Q: What surface of the target does the binder cover?

A: A largely helical face of the bAvd-like domain-containing protein from Clostridium sp. CAG:245_30_32. The binder, a 77-residue minibinder, lays two helices across it. All structures and binding outcomes here are computed, not measured.

Q: The target sequence is: MPRTEKFNIGNEFKSVMYKTLENILYINKVEISKRMYYLNLIDALLSTQRVMLRLMVKNRWIDEKKFRVSMEMLYEIGKILGGLIKQYAKNNKK

The starting binder is: MSDKEFKELFKFNLKVKKLLKELAKAWNEEIAFEQLIDKNDENVDIPIIKIKKRIKIVQKRVKETEKELEKFEKKLQ

Co-folded model of the target and the binder:
């Protein structure tokens, strides 16, 4: 089953990345009151990507360099997303 | 995962990062614009022009991303 899990995680990672982009697109199309829902989905998808990367490096499906550069990228995305979530939460309280 | 597959996925996340940065800028400018209108602001000339330009840039990039997403959805099916 290890080869099947490697294939499944790789396909799941691609799916998570495409869903992340899809949810970003929806934010621009929905009214302000609904944007927090999609921001939270994107945040969950980023967390899923982090978990998948940790599994990939643990099983040596990616090397440490690929793992580090990917985690740094997700950290930068997470900071931007965190700022959006905070800004939306502040405005939504009014 | 092959090196080619990894590079493609990394490039995709780089696009996600760039889109989120542009969205954050547009969102900040959109909120500032709405607040200026609500408060009957006396000095809106320069901020309004900058906000309108930023919104147009984000709208254009969103449309480009929609086309790429449609391509990916077809490949997934």
């Amino acid at each position: 089953m290890p080869r099947t899990e490697k294939f499944n995680i790789g396909n799941e990672f691609k799916s998570v990345m495409y869903k992340t982009l899809e949810n970003i697109l929806y934010i621009n199309k929905v009214e302000i009151s609904k944007r927090m829902y999609y921001l939270n989905l994107i945040d969950a998808l980023l967390s899923t990507q982090r978990v998948m990367l940790r599994l990939m490096v643990k099983n040596r499906w990616i090397d440490e360099k690929k793992f580090r550069v990917s985690m740094e990228m997700l950290y930068e995305i997470g900071k931007i997303l965190g700022g959006l979530i905070k800004q939306y939460a502040k405005n939504n309280k009014k | 995962m092959s090196d080619k597959e990894f590079k493609e996925l990394f490039k995709f996340n780089l696009k996600v990062k760039k889109l989120l940065k542009e969205l954050a800028k547009a969102w900040n400018e959109e909120i500032a614009f709405e607040q200026l209108i609500d408060k009957n602001d006396e000095n809106v000339d320069i901020p309004i022009i900058k906000i309108k330009k930023r919104i147009k840039i984000v709208q254009k990039r969103v449309k480009e991303t929609e086309k790429e997403l449609e391509k990916f959805e077809k490949k997934l099916q």

Each step mutates the best design so far, the parent. True or false: glutamate 30 to glutamine, in the binder's first helix, would favor binding.

A: False; predicted binding is about the same. Glu30 forms a salt bridge with the target's Arg35, while neutral Gln30 only grazes Arg35 and Ile32. The charge pair seems dispensable, and the parent stays.

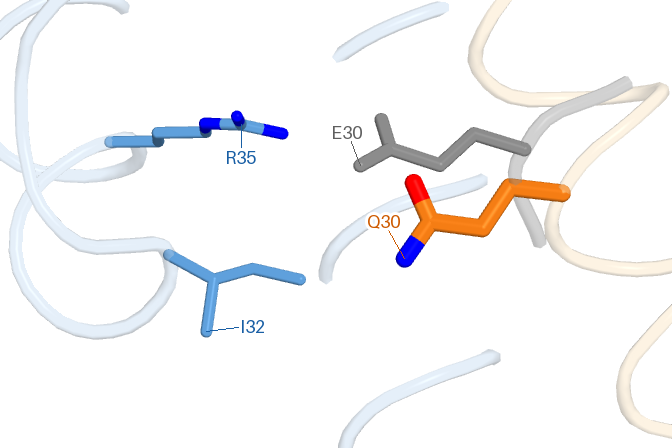
Glutamate 30 to glutamine near the target's Ile32 and Arg35, with the old side chain gray, the new one orange and target residues blue. The close-ups each come from a single predicted structure, whose polar contacts are dashed; the text follows the consensus of the predictions, so the two can differ.

Q: Does glutamate 30 to aspartate outperform the parent?

A: No, it is predicted to underperform, with no reliable bound pose. Aspartate keeps the charge that pairs with the target's Arg35 but is a carbon shorter. Since glutamine is tolerated, length or aspartate's poorer fit in helices may matter more than charge.

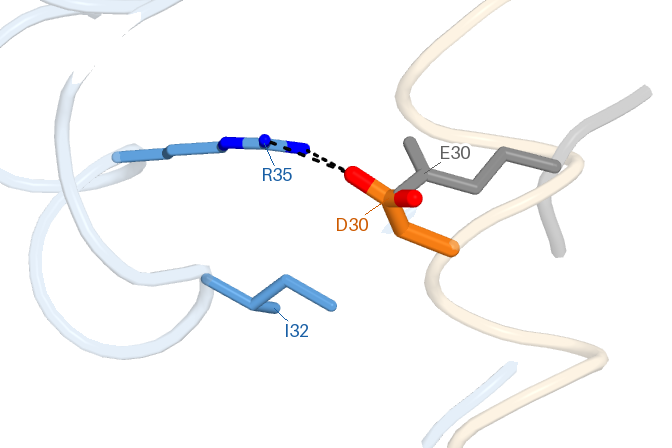
Glutamate 30 to aspartate, with the target's Ile32 and Arg35.

Q: Will phenylalanine 72 to valine, in the second helix, let the binder engage more strongly?

A: No, less strongly, by prediction. The parent's Phe72 rests against the target's Tyr18, and the variant's placement is uncertain. A small branched side chain probably cannot replace that ring's reach.

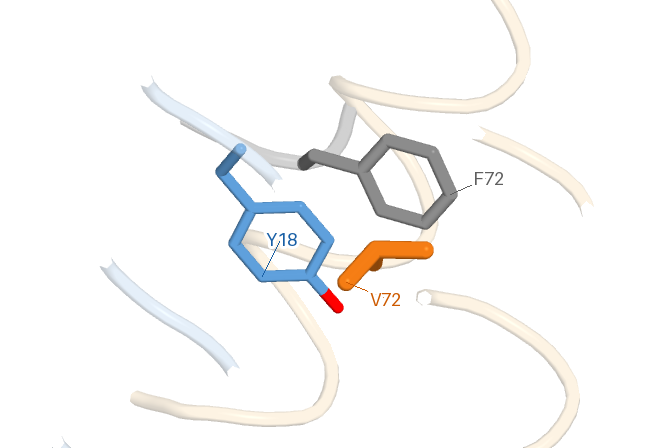
Phenylalanine 72 to valine, laid onto the earlier pose, with the target's Tyr18.

Q: Does alanine 24 to isoleucine favor binding or disfavor it?

A: It is predicted to disfavor it. Ala24, in the first helix, sets its methyl group against the target's Leu84. Isoleucine yields no dependable pose, suggesting too little room for a larger side chain, even a nonpolar one.

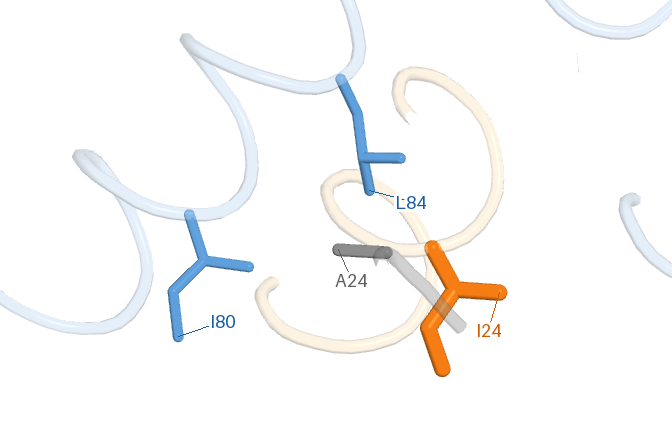
Alanine 24 to isoleucine, laid onto the earlier pose, with the target's Ile80 and Leu84.

Q: Could phenylalanine 10 to glutamate boost affinity?

A: No, it is expected to reduce it, and the pose becomes uncertain. Phe10, in the first helix, lies on the target's Val69 and Met73. Glutamate would offer those nonpolar side chains a charge that is costly to take out of water.

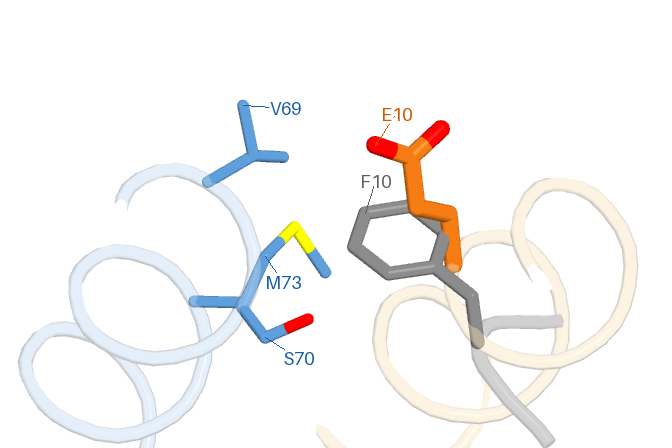
Phenylalanine 10 to glutamate, with the target's Val69, Ser70 and Met73.

Q: Does methionine 1 to phenylalanine leave binding intact?

A: No, it impairs predicted binding. Met1, in the binder's opening loop, touches the target's Met56, and the variant has no well-defined placement. A rigid ring may fit less easily than a flexible chain, though the contacts don't settle it.

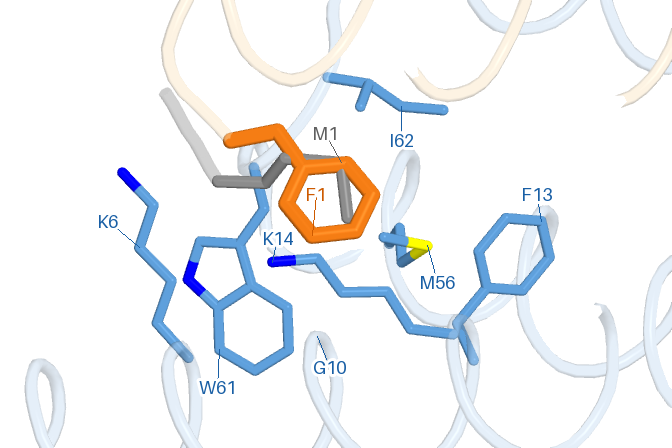
Methionine 1 to phenylalanine, with target residues including Phe13, Met56 and Trp61.

Q: True or false: glutamate 66 to isoleucine would favor binding.

A: True, as predicted. Glu66, in the second helix, touches the target's Leu25 and forms a salt bridge with its Lys29. Ile66 instead lies against the target's Tyr18 and Leu21. The binder's Ile55 and Gln59 also reach the target's Asn28, while its Phe12 leaves Tyr18 and Leu21. Covering this nonpolar patch seems worth more than the salt bridge. This becomes the parent.

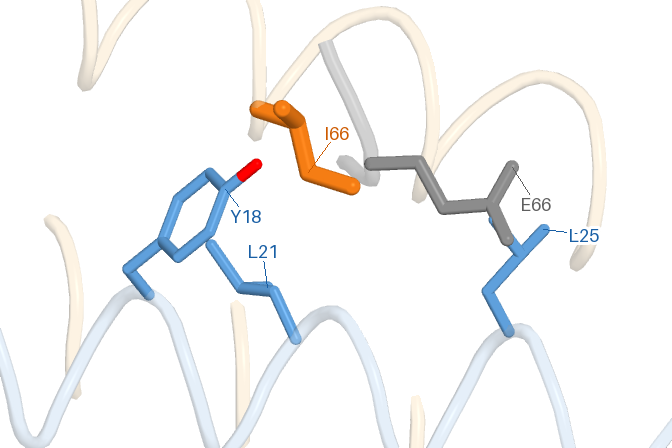
Glutamate 66 to isoleucine, with the old binder laid onto the new pose, beside the target's Tyr18, Leu21 and Leu25.

Q: Does combining phenylalanine 10 to tryptophan, phenylalanine 12 to glutamate and lysine 63 to asparagine outperform the parent?

A: No, it is predicted to do far worse, without a trustworthy pose. In the parent, Phe10 covers the target's Val69, Ser70 and Met73, Phe12 meets its Met17, and Lys63 its Leu25. A bulkier ring or a charge beside methionine could each hurt, but the effects can't be separated.

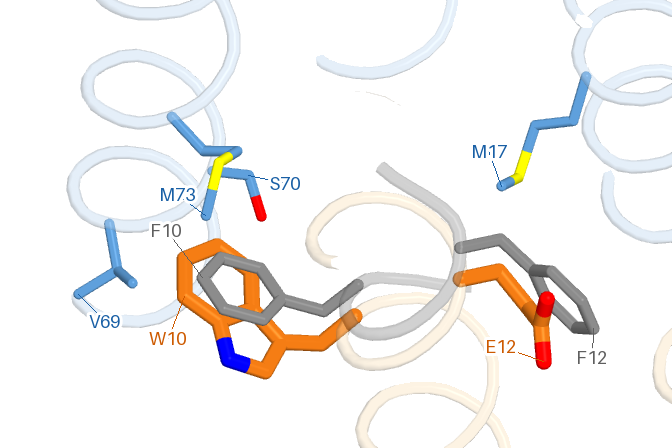
Phenylalanine 10 to tryptophan and phenylalanine 12 to glutamate, with the target's Met17, Val69, Ser70 and Met73.

Q: Will aspartate 3 to tyrosine, asparagine 13 to histidine and lysine 63 to isoleucine together strengthen engagement?

A: No, predicted binding weakens. Tyr3 loses Asp3's salt bridge to the target's Lys66 and finds no lasting partner, and Ile63 only skims the target's Leu25. His13 keeps Asn13's hydrogen bond to the target's Gln49 and its packing on Met17 and Ile77, adding Phe13 and Met73. Extra contacts are no guarantee, and no single mutation can be blamed.

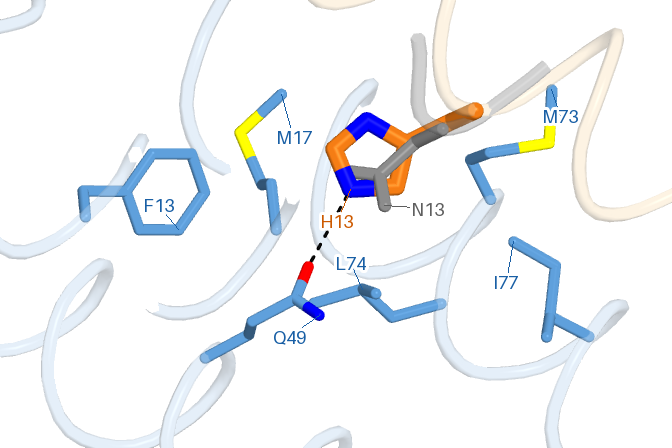
Asparagine 13 to histidine, with target residues including Phe13, Met17, Gln49 and Met73.

Q: Does valine 62 to threonine favor binding or disfavor it?

A: It favors it in the prediction. Both side chains sit in the second helix against the target's Leu21, Ile24 and Leu25, threonine having a similar shape with a hydroxyl replacing a methyl. Elsewhere the binder's Leu19 reaches Ile24, and its Lys17 still touches the target's Glu76 but loses their salt bridge. These contacts don't explain the gain. Thr62 is carried forward.

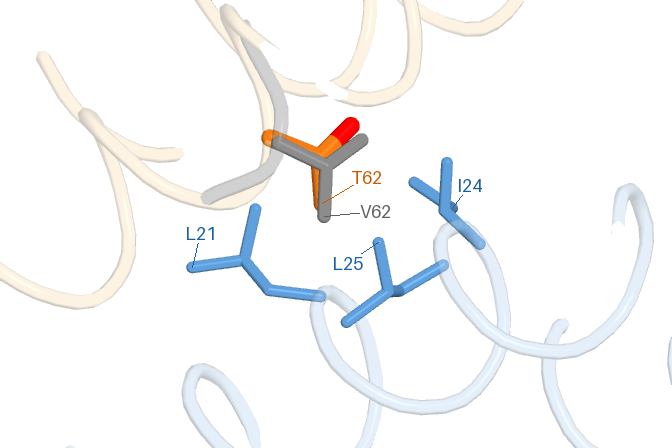
Valine 62 to threonine, with the target's Leu21, Ile24 and Leu25.

Q: Could lysine 63 to phenylalanine boost affinity?

A: No, predicted binding stays level. Lys63, in the second helix, touches the target's Leu25 and sits near its like-charged Lys29. Phe63 removes that possible repulsion but makes no persistent contact, so the effects may cancel or both be small. The parent stays.

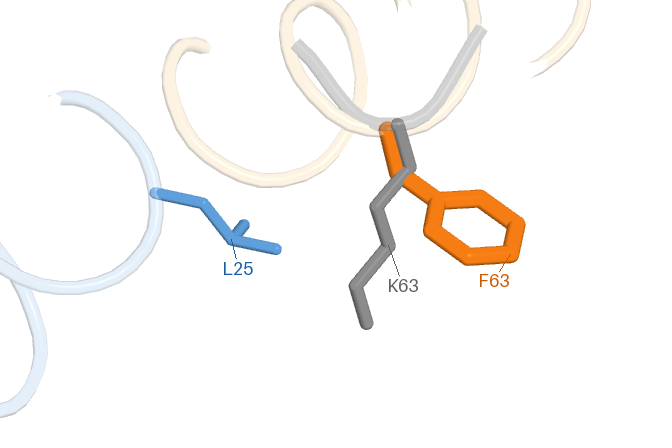
Lysine 63 to phenylalanine, with the target's Leu25.

Q: Does phenylalanine 6 to methionine leave binding intact?

A: Yes, essentially untouched in the prediction. Phe6, early in the first helix, leans on the target's Lys66, whereas Met6 meets its Ile62. Either large nonpolar side chain seems to serve, and the parent keeps phenylalanine.

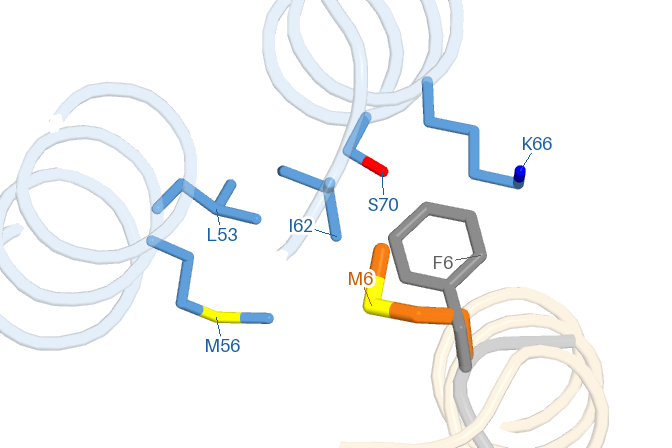
Phenylalanine 6 to methionine, with target residues including Ile62 and Lys66.

Q: True or false: valine 16 to glutamate would favor binding.

A: False; it is predicted to disfavor it. Glu16, in the first helix, touches the target's Thr20 and Leu21 just as Val16 does, but brings a charge with no partner. That probably carries a cost, and the binder's Asn13 also loses contact with the target's Ile77.

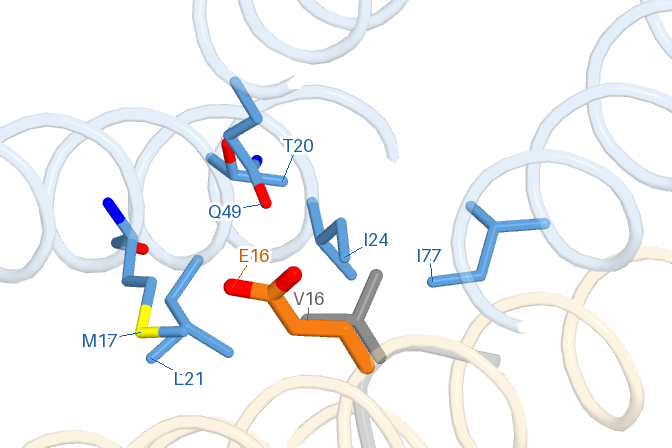
Valine 16 to glutamate, with target residues including Met17, Thr20, Leu21 and Ile77.

Q: Does combining phenylalanine 10 to tryptophan, leucine 20 to glycine and alanine 24 to arginine outperform the parent?

A: No, it falls far behind in predicted binding, with no credible pose. In the parent, these first-helix positions meet the target's Val69, Ser70 and Met73, its Ile24, and its Leu84, respectively. Tryptophan adds bulk, glycine removes packing and loosens helices, and arginine puts a long charged chain where isoleucine already fares poorly. Any could contribute.

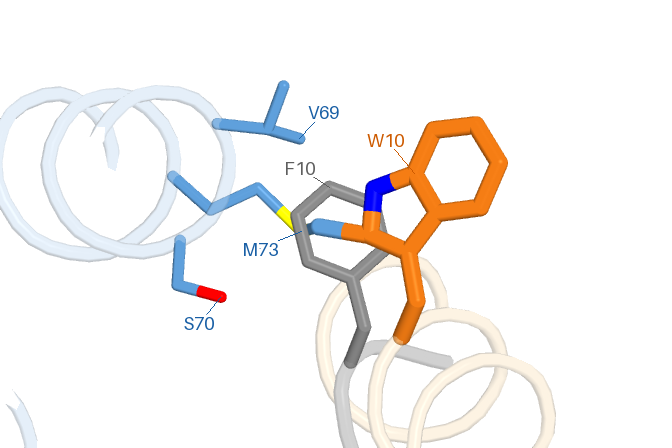
Phenylalanine 10 to tryptophan, with the target's Val69, Ser70 and Met73.

Q: Will valine 16 to isoleucine, lysine 17 to histidine and proline 47 to lysine together strengthen engagement?

A: Yes, predicted binding strengthens, and the pose shifts. Ile16 keeps the target's Leu21 and trades Thr20 for Met17. Lys17 lies along the target's Met73, Glu76 and Ile77, whereas His17 hydrogen-bonds to its Gln49 and rests on Met73 and Leu74. Position 47, in the second helix, has no stable target contact either way. The binder's Asp3 and Phe6 move from the target's Lys66 to its Lys6. The new hydrogen bond and packing may help, but the credit belongs to the set, and all three are carried forward.

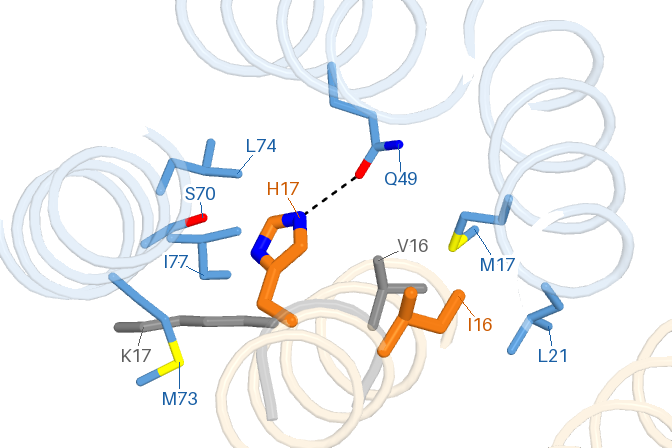
Lysine 17 to histidine and valine 16 to isoleucine, with the old binder laid onto the new pose, among target residues including Met17, Leu21, Gln49 and Met73.

Q: Does lysine 63 to glutamate favor binding or disfavor it?

A: Neither, the prediction suggests. Both side chains touch the target's Leu25 despite their opposite charges. With phenylalanine also making little difference, this position seems tolerant, and Lys63 stays.

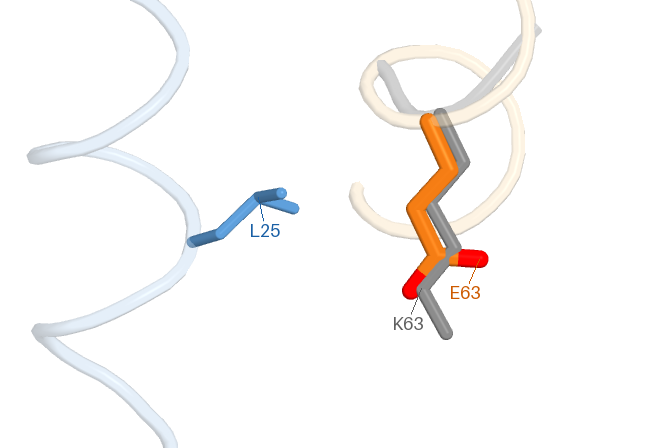
Lysine 63 to glutamate, with the target's Leu25.

Q: Could tryptophan 27 to phenylalanine boost affinity?

A: Yes, it is expected to. Trp27, late in the first helix, contacts the target's Ile27, Leu39 and Leu84. Phe27 keeps Ile27 and Leu84 and exchanges Leu39 for Arg35. The smaller ring may settle more easily among these side chains. This becomes the parent.

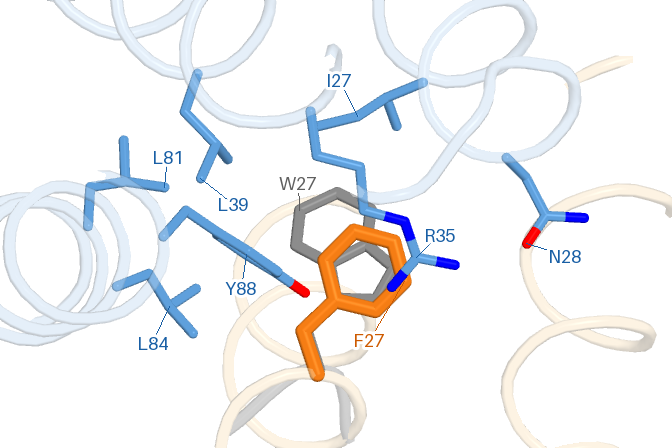
Tryptophan 27 to phenylalanine, with target residues including Ile27, Arg35, Leu39 and Leu84.

Q: Do asparagine 13 to glutamine, leucine 23 to isoleucine and asparagine 28 to lysine together leave binding intact?

A: No, predicted binding suffers. The longer Gln13 keeps the target's Phe13 and reaches its Leu53, but loses Met17 and the hydrogen bond to Gln49. Ile23 gives up Leu23's faint contact with the target's Ile24 and Ile27, and Lys28, like Asn28, only brushes the target. The lost hydrogen bond is a plausible cause, though it isn't isolated, and the earlier His13 combination keeps that bond and still does worse.

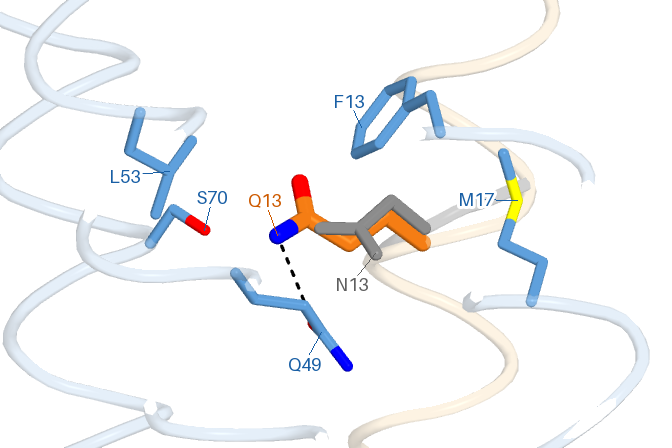
Asparagine 13 to glutamine, with target residues including Phe13, Met17, Gln49 and Leu53.

Q: True or false: lysine 21 to glutamate would favor binding.

A: False; predicted binding hardly changes. Lys21, in the first helix, forms a salt bridge with the target's Glu76 and touches its Ile77. Glu21 keeps only Ile77, so this charge pair apparently adds little. The parent stays.

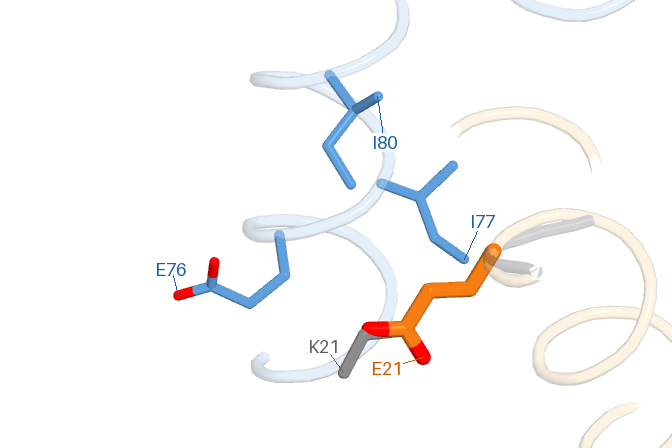
Lysine 21 to glutamate, with the target's Glu76, Ile77 and Ile80.

Q: Which design is best overall?

A: The one carrying Ile16, His17, Phe27, Lys47, Thr62 and Ile66. It is predicted to bind far better than the start, with a confidently modelled interface.

Its sequence is: MSDKEFKELFKFNLKIHKLLKELAKAFNEEIAFEQLIDKNDENVDIKIIKIKKRIKIVQKRTKETIKELEKFEKKLQ

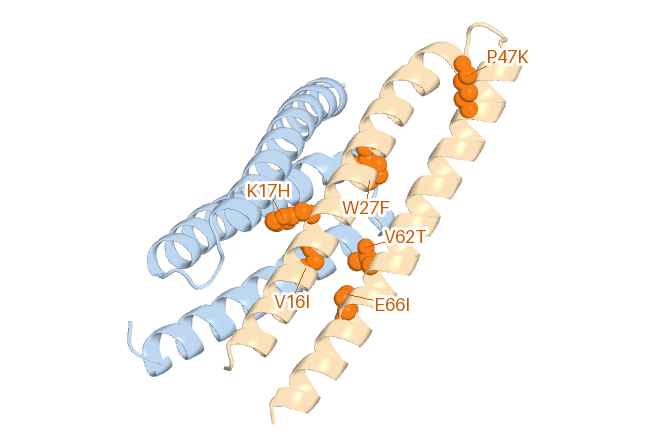
The whole final complex, with the target pale blue, the binder pale orange and side chains that differ from the start as orange spheres.

Q: What does this target want from a binder?

A: The predictions favor well-fitted nonpolar packing around a polar anchor. In the final pose, the first helix sets Phe10 on the target's Leu53 and Ile62, Ile16 on its Met17 and Leu21, and Leu20 on its Ile24, Ile42, Leu46 and Ile77. The binder's Asn13 and His17 both hydrogen-bond to the target's Gln49. Further along the binder, small alanine is preferred to isoleucine at 24, and phenylalanine to tryptophan at 27. On the second helix, threonine at 62 and isoleucine at 66 suit the target's Leu21 and Leu25.

The binder's salt bridges from positions 21 and 30 look optional, and its position 63 is permissive. The predictions argue against giving the binder a negative charge at 10 or 16, extra bulk at 24, aspartate at 30, phenylalanine at 1, or valine in place of the ring at 72.